A nanobody on the helical face of a DUF305 protein

The starting design is a nanobody modelled against a DUF305 domain-containing protein from Cylindrospermum sp. FACHB-282, where it lies across a largely helical surface. All structures here are computed, and calculation, not measurement, decides whether a mutation strengthens binding, weakens it or leaves it alone.

Target sequence: MHSGMMGMNVNIDSLKNAADFDKDFIRQMVPHHQSAVMMAQTVLKNATHPQIRHLAQAIIKSQTAEIQQMQQWYQTWS

Starting nanobody: QVQLVESGGGLVQAGGSLRLSCAASGSISNFLQMGWYRQAPGKQRELVAAIYGAGLINYADSVKGRFTLSRDNAKNTVYLQMNSLKPEDTAVYYCNVLAGLNYWGQGTQVTVSS

Computed backbone of the complex, before any changes:
């Protein structure tokens, strides 16, 4: 079993009721993105088709960049 | 490129406390996230707590109010203070960091007896 396959679930009801919708979105989406990066890393280790490996590399790059961006926005909005 | 050294696990009675530490070293020092996951026998690894660069901290619902995550940026070290421990907290606890990729420690056993 590969480590890092578990992540946080998005809670739509919590998001709908948040006092600060955009900050709550980031609170939920950042860990969700990190879980996707974890899955993509496992894919890189195990996939046999280059198309899947290329997709996993793209996921790692784009979602890591989005984590950094969302953190910057979150910090700015405080 | 990243080495993670965990410490602080052990055996404790229910209601007790433990403090886990994870020191990160190696050629990478800019971490977007540091945190802890845990895996109990027969279960999937699950998030316990994570701290991100902007001070955003996420806790699993099952540990909120009992566990506190903190970070010492000068030492690239993250700490998990675990209070009011319960038998269901028994697991191997893994340090995790995100620095372009996710990196994992070897795990430290926490056992909480009734």
């Amino acid at each position: 079993m590969h480590s890092g396959m578990m992540g946080m679930n998005v809670n739509i009801d919590s998001l709908k009721n948040a006092a600060d919708f955009d900050k709550d979105f980031i609170r939920q989406m950042v860990p969700h993105h990190q879980s996707a990066v974890m899955m993509a890393q496992t894919v890189l280790k195990n996939a046999t088709h280059p198309q899947i490996r290329h997709l996993a590399q793209a996921i790692i790059k784009s979602q890591t960049a989005e984590i950094q961006q969302m953190q910057q926005w979150y910090q700015t909005w405080s | 490129q990243v080495q993670l050294v965990e410490s602080g696990g052990g055996l404790v009675q229910a209601g007790g406390s433990l403090r886990l530490s994870c020191a990160a070293s190696g050629s990478i020092s800019n971490f977007l996230q540091m945190g802890w996951y845990r895996q109990a026998p027969g279960k999937q690894r699950e998030l316990v707590a994570a701290i991100y660069g902007a001070g955003l901290i996420n806790y699993a619902d099952s540990v909120k109010g009992r566990f506190t995550l903190s970070r010492d940026n000068a030492k690239n070290t993250v700490y998990l203070q675990m209070n009011s421990l319960k038998p269901e907290d028994t697991a191997v606890y893994y340090c995790n960091v995100l620095a372009g990729l996710n990196y994992w420690g070897q795990g430290t056993q926490v056992t909480v007896s009734s």

Numbering runs sequentially along each chain, without an antibody scheme. The nanobody's Q33 (CDR1), Y52 (CDR2), N96 and N102 (CDR3) all hydrogen-bond to target Q34, while the backbones of its L32, G53 and A54 bond to target Q71. Framework residues Y37 and W104 rest on target M38. Each candidate mutates the working design, the best so far, and is compared with it.

The first candidate, L56W in CDR2, is favored by the calculation. Leucine lies against target R27, V30 and Y74; tryptophan keeps all three and reaches I26 and Q71. Nanobody L32 gains contact with target I67, and A54 with target Y74, although nanobody Y52 loses its bond to target Q34 and its contact with Q71. The broad indole probably covers this partly hydrophobic patch more fully. W56 enters the working design.

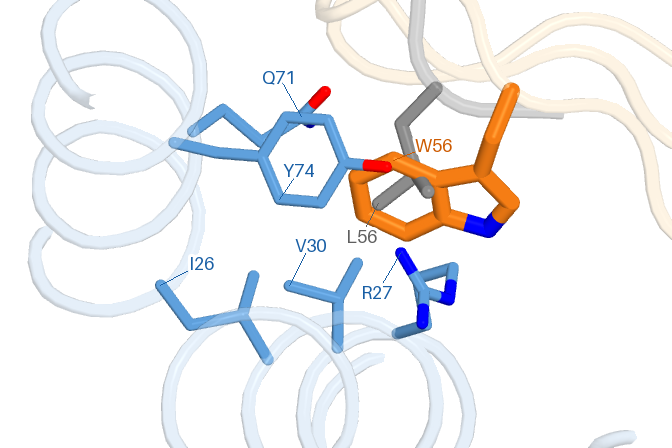
L56W beside target I26, R27, V30, Q71 and Y74, with the old side chain gray, the new one orange and target residues blue. The close-ups each come from a single predicted structure, whose polar contacts are dashed; the discussion ignores those that don't recur across predictions.

A54S, also in CDR2, is strongly disfavored. Alanine fits against target Q71, Y74 and Q75. Serine adds hydrogen bonds to Q71 and Q75 but stops packing on Q71 and Y74, and the pose shifts. Despite a new salt bridge from nanobody D61 to target R27, the shift costs the bonds from nanobody L32 to target Q71 and from nanobody Q33 to target Q34. The added polar contacts apparently cannot repay the disturbed fit.

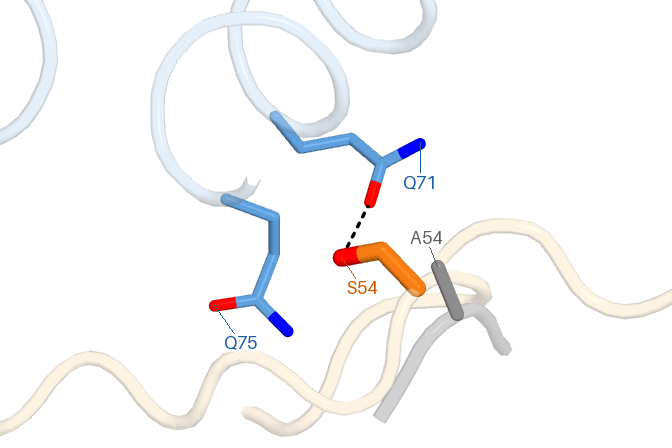
A54S with target Q71 and Q75, the old binder laid onto the new pose.

Y52M with N102A is disfavored. Methionine at nanobody position 52 trades target V30 and P31 for Q71. Alanine at 102 keeps a backbone bond to target Q41 but gives up asparagine's side-chain bonds to Q34 and Q41 and its contact with M38. The pose shifts, and either mutation could be responsible.

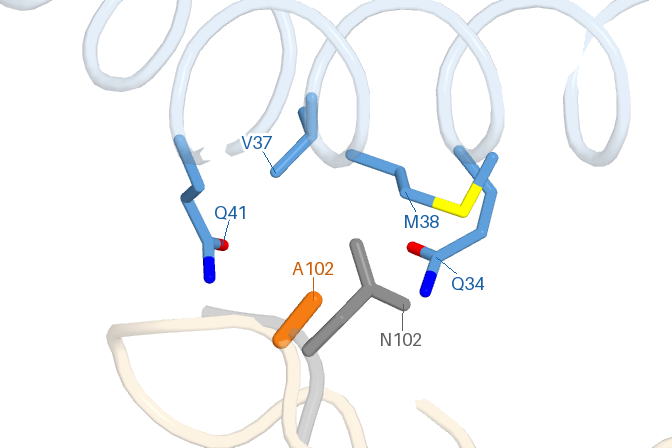
N102A with target Q34, V37, M38 and Q41.

The next candidate pairs N58D with N102S, and the calculation disfavors it. In CDR2, N58 now rests on target M8, whereas aspartate only grazes R27 and P31. Serine at 102, like alanine, retains just the backbone bond to target Q41. Neither mutation is isolated, but the repeated loss suggests that asparagine's amide is useful for bridging the two target glutamines.

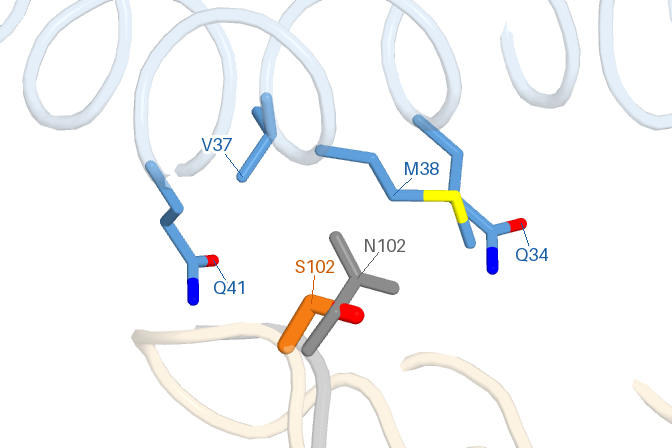
N102S with target Q34, V37, M38 and Q41.

G100F in CDR3 is disfavored by the calculation. The glycine backbone bonds to target T64; with phenylalanine, the nanobody adopts a different pose and this backbone bonds to target Q34. A bulky ring may be hard to accommodate in the original arrangement.

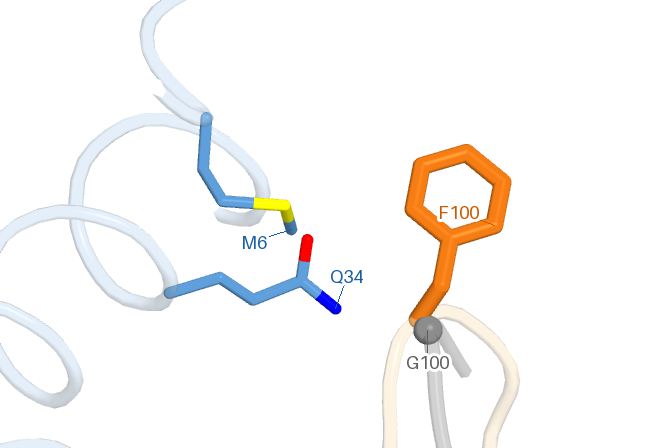
G100F with target M6 and Q34, the old binder laid onto the new pose.

G53N and N58E together are favored. Asparagine at 53 preserves glycine's backbone bond to target Q71, while glutamate at 58 leaves target M8 and only brushes R27. These contacts offer no clear explanation for the gain. Both CDR2 mutations are carried forward.

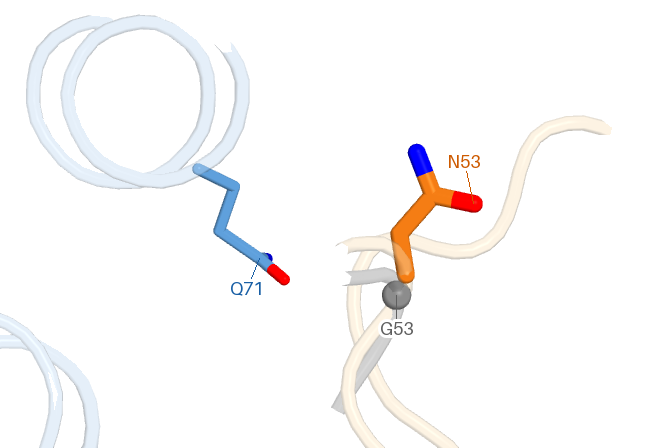
G53N with target Q71.

The calculation strongly disfavors Y52E combined with L101Y. In the working design, nanobody Y52 covers target V30, and L101 lies against target Q41 and I60. The candidate has no reliable pose, so its contacts cannot be read. A charge beside valine and extra bulk in CDR3 are both plausible liabilities.

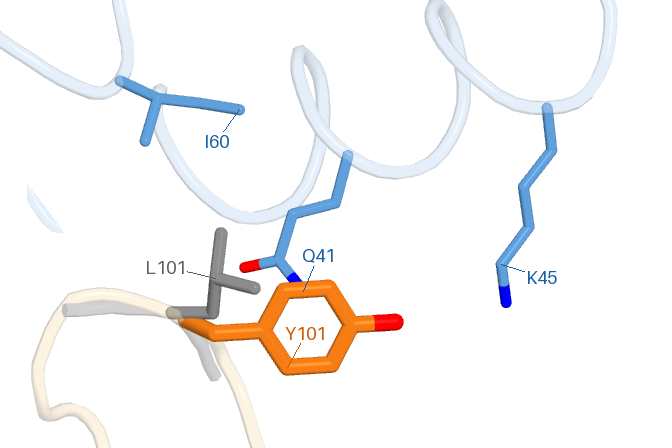
L101Y with target Q41, K45 and I60, the variant laid onto the earlier design's pose.

Reverting one position with E58N leaves predicted binding about the same. Glutamate skims target R27, and asparagine skims R27 and P31. The charge therefore seems to contribute little, which points to N53 as the likelier source of the earlier paired gain. The working design keeps E58.

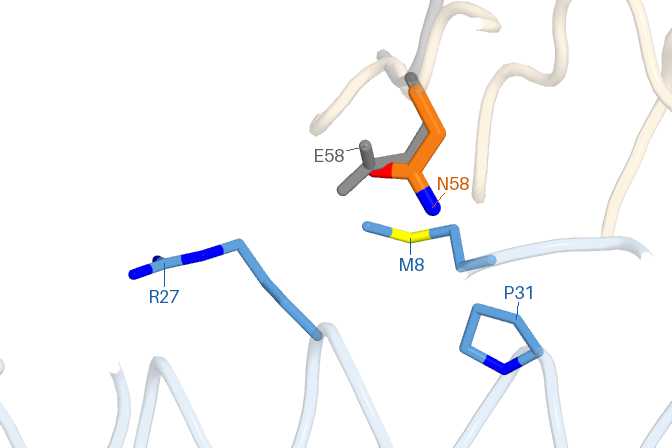
E58N with target M8, R27 and P31.

A54R with L98N is heavily disfavored. It replaces the small methyl lodged against target Q71, Y74 and Q75 with a long, charged chain, and swaps the CDR3 leucine touching target Q34 and I67 for a polar amide. No dependable pose emerges. Crowding at 54 or lost hydrophobic contact at 98 could each account for this.

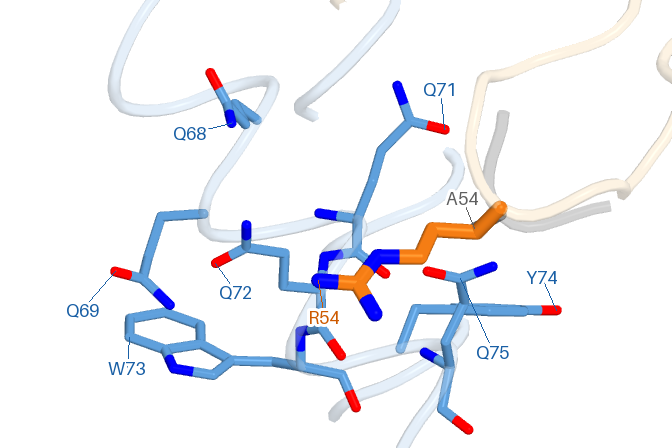
A54R with target Q68, Q69, Q71, Q72, W73, Y74 and Q75, the variant laid onto the earlier design's pose.

Q33M in CDR1 is strongly disfavored by the calculation. Glutamine both packs against target Q34 and hydrogen-bonds to it. Methionine, of similar size, keeps the packing but loses the bond, so filling the space appears insufficient without a polar partner for the target's amide.

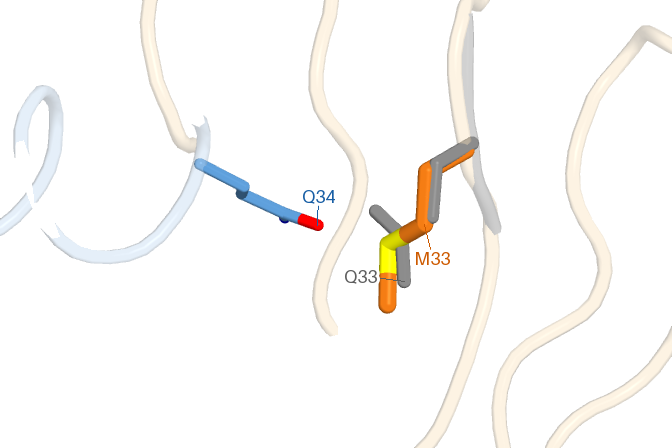
Q33M with target Q34.

For Q33S with Y52I, the calculation is again strongly unfavorable. Serine still bonds to target Q34 but no longer packs against it, and isoleucine keeps target V30 while adding Q71. Nanobody N96 and L98 lose their hold on target Q34, and W56 loses target Q71. The thinning of contacts around Q34 may matter, though the blame cannot be divided between the mutations.

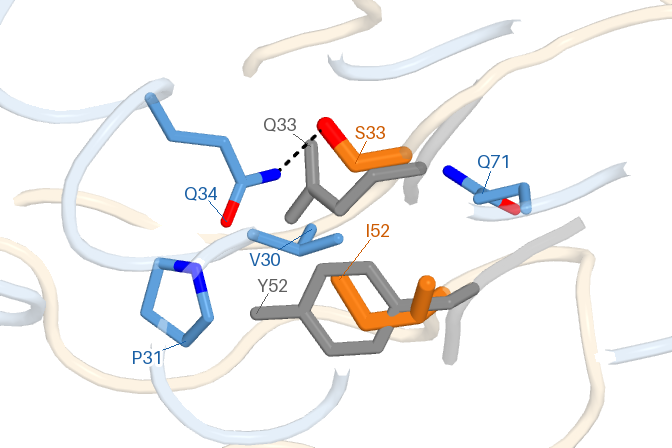
Y52I and Q33S with target V30, P31, Q34 and Q71.

G100D is favored by the calculation. The glycine's backbone bond to target T64 disappears, aspartate makes only glancing contact with I60 and T64, and nanobody L101 loses touch with target I60. The contacts do not explain the improvement. Aspartate, smaller and more polar than the phenylalanine tried here, may simply suit the edge of the interface better. D100 joins the working design.

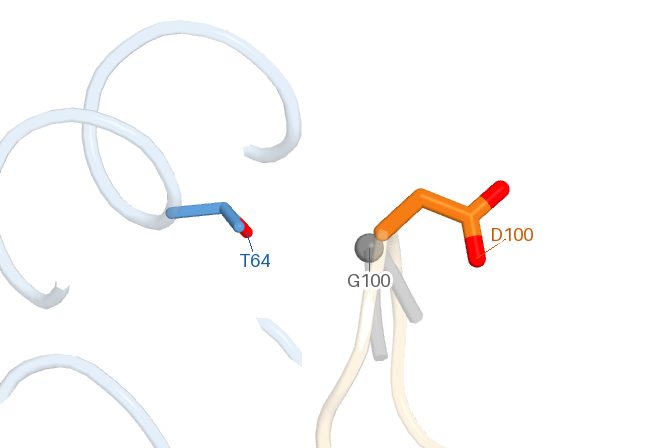
G100D with target T64.

At the neighboring position, L101I is neutral in the calculation. Both isomers lie against target Q41, so the placement of the side-chain branch seems unimportant. Leucine stays.

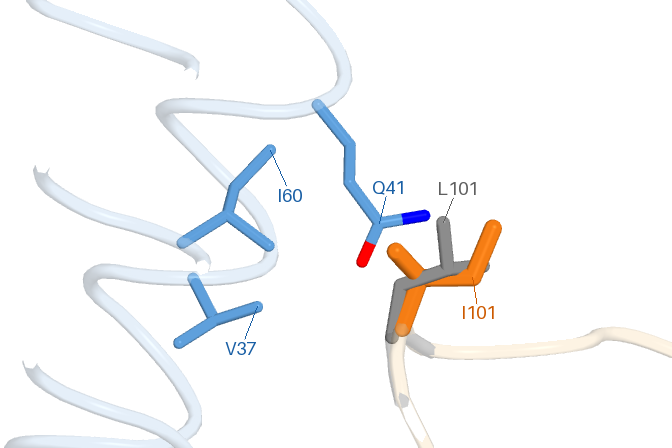
L101I with target V37, Q41 and I60.

Y52I, now on its own, is strongly disfavored. Tyrosine packs against target V30, whereas the isoleucine candidate yields no trustworthy pose. Hydrophobicity alone is evidently not enough, and the flat ring may support the fit of CDR2. This mutation could also have sufficed to undermine the earlier pairing with Q33S.

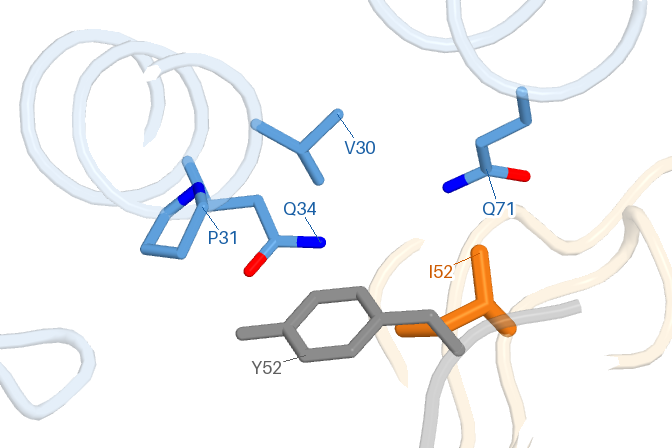
Y52I with target V30, P31, Q34 and Q71.

The calculation heavily disfavors N96R in CDR3. Asparagine supplies one of the hydrogen bonds to target Q34, and with arginine the model settles on no convincing complex. The longer, charged side chain probably cannot fit among the residues gathered around that glutamine.

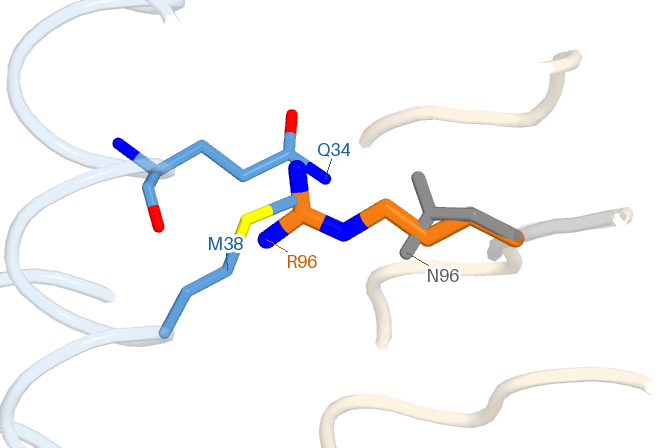
N96R with target Q34 and M38, the variant laid onto the earlier design's pose.

L32S in CDR1 is strongly disfavored. Leucine lies on target I67 and Q68 while its backbone bonds to Q71; with serine, the pose becomes uncertain. Serine could in principle make the same backbone bond, so the missing nonpolar bulk is the likely cause.

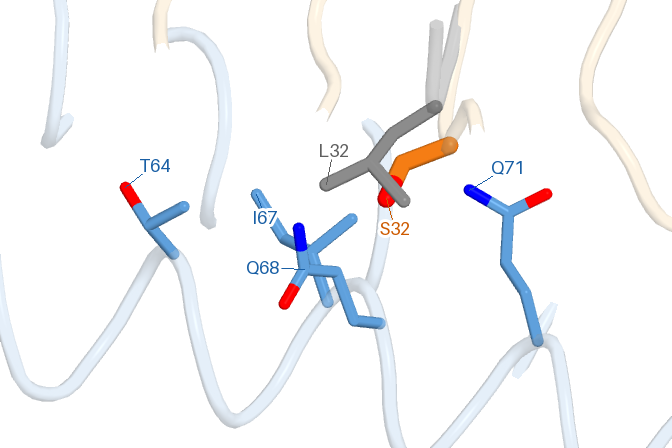
L32S with target T64, I67, Q68 and Q71.

N53S with W56Y is sharply disfavored by the calculation. The nanobody takes a different pose, with serine bonding to target Q41 in place of Q71, and tyrosine lying on target L44 and Q57, away from the patch that tryptophan covers. Both mutations alter positions involved in earlier gains, and their effects cannot be separated.

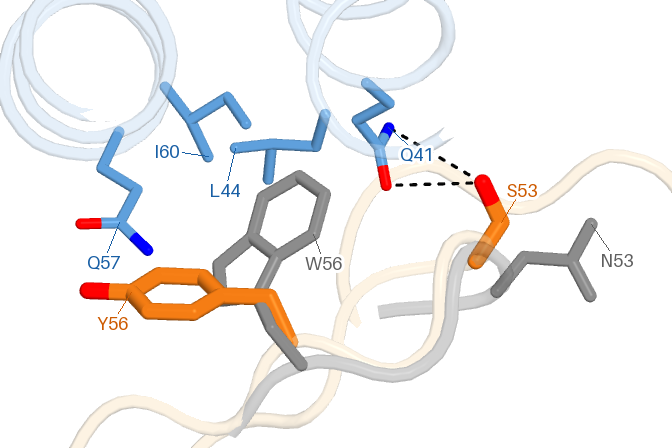
W56Y and N53S with target Q41, L44, Q57 and I60, the old binder laid onto the new pose.

The best design overall carries G53N, L56W, N58E and G100D. The calculation favors it over the starting design by a large margin and models its interface with confidence.

Final nanobody: QVQLVESGGGLVQAGGSLRLSCAASGSISNFLQMGWYRQAPGKQRELVAAIYNAGWIEYADSVKGRFTLSRDNAKNTVYLQMNSLKPEDTAVYYCNVLADLNYWGQGTQVTVSS

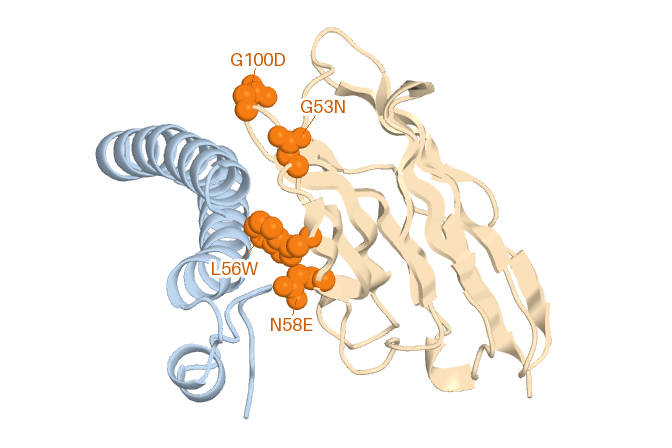
The whole final complex, with the target pale blue, the binder pale orange and the side chains that differ from the start as orange spheres.

On this target, the predictions favor compact amides around Q34 and Q41, supplied by nanobody Q33, N96 and probably N102, together with backbone bonds to target Q71 from nanobody positions 32, 53 and 54. Around these polar anchors they favor well-fitted packing: tryptophan at 56 over target I26, R27, V30 and Y74, tyrosine at 52 on target V30, alanine at 54 beside target Y74, and leucine at 32 on target I67. Nanobody L98 and the framework contacts with target M38 complete the surface, though neither is tested alone.

Elsewhere on the nanobody, the predictions lean toward asparagine at 53 and favor aspartate at 100, for reasons the contacts leave open, and they accept glutamate or asparagine at 58 and leucine or isoleucine at 101. They argue against removing a hydrogen-bonding partner of target Q34, placing arginine at 96 or phenylalanine at 100, giving up the ring at 52, or trading the nonpolar contacts at 32 and 54 for a serine hydroxyl.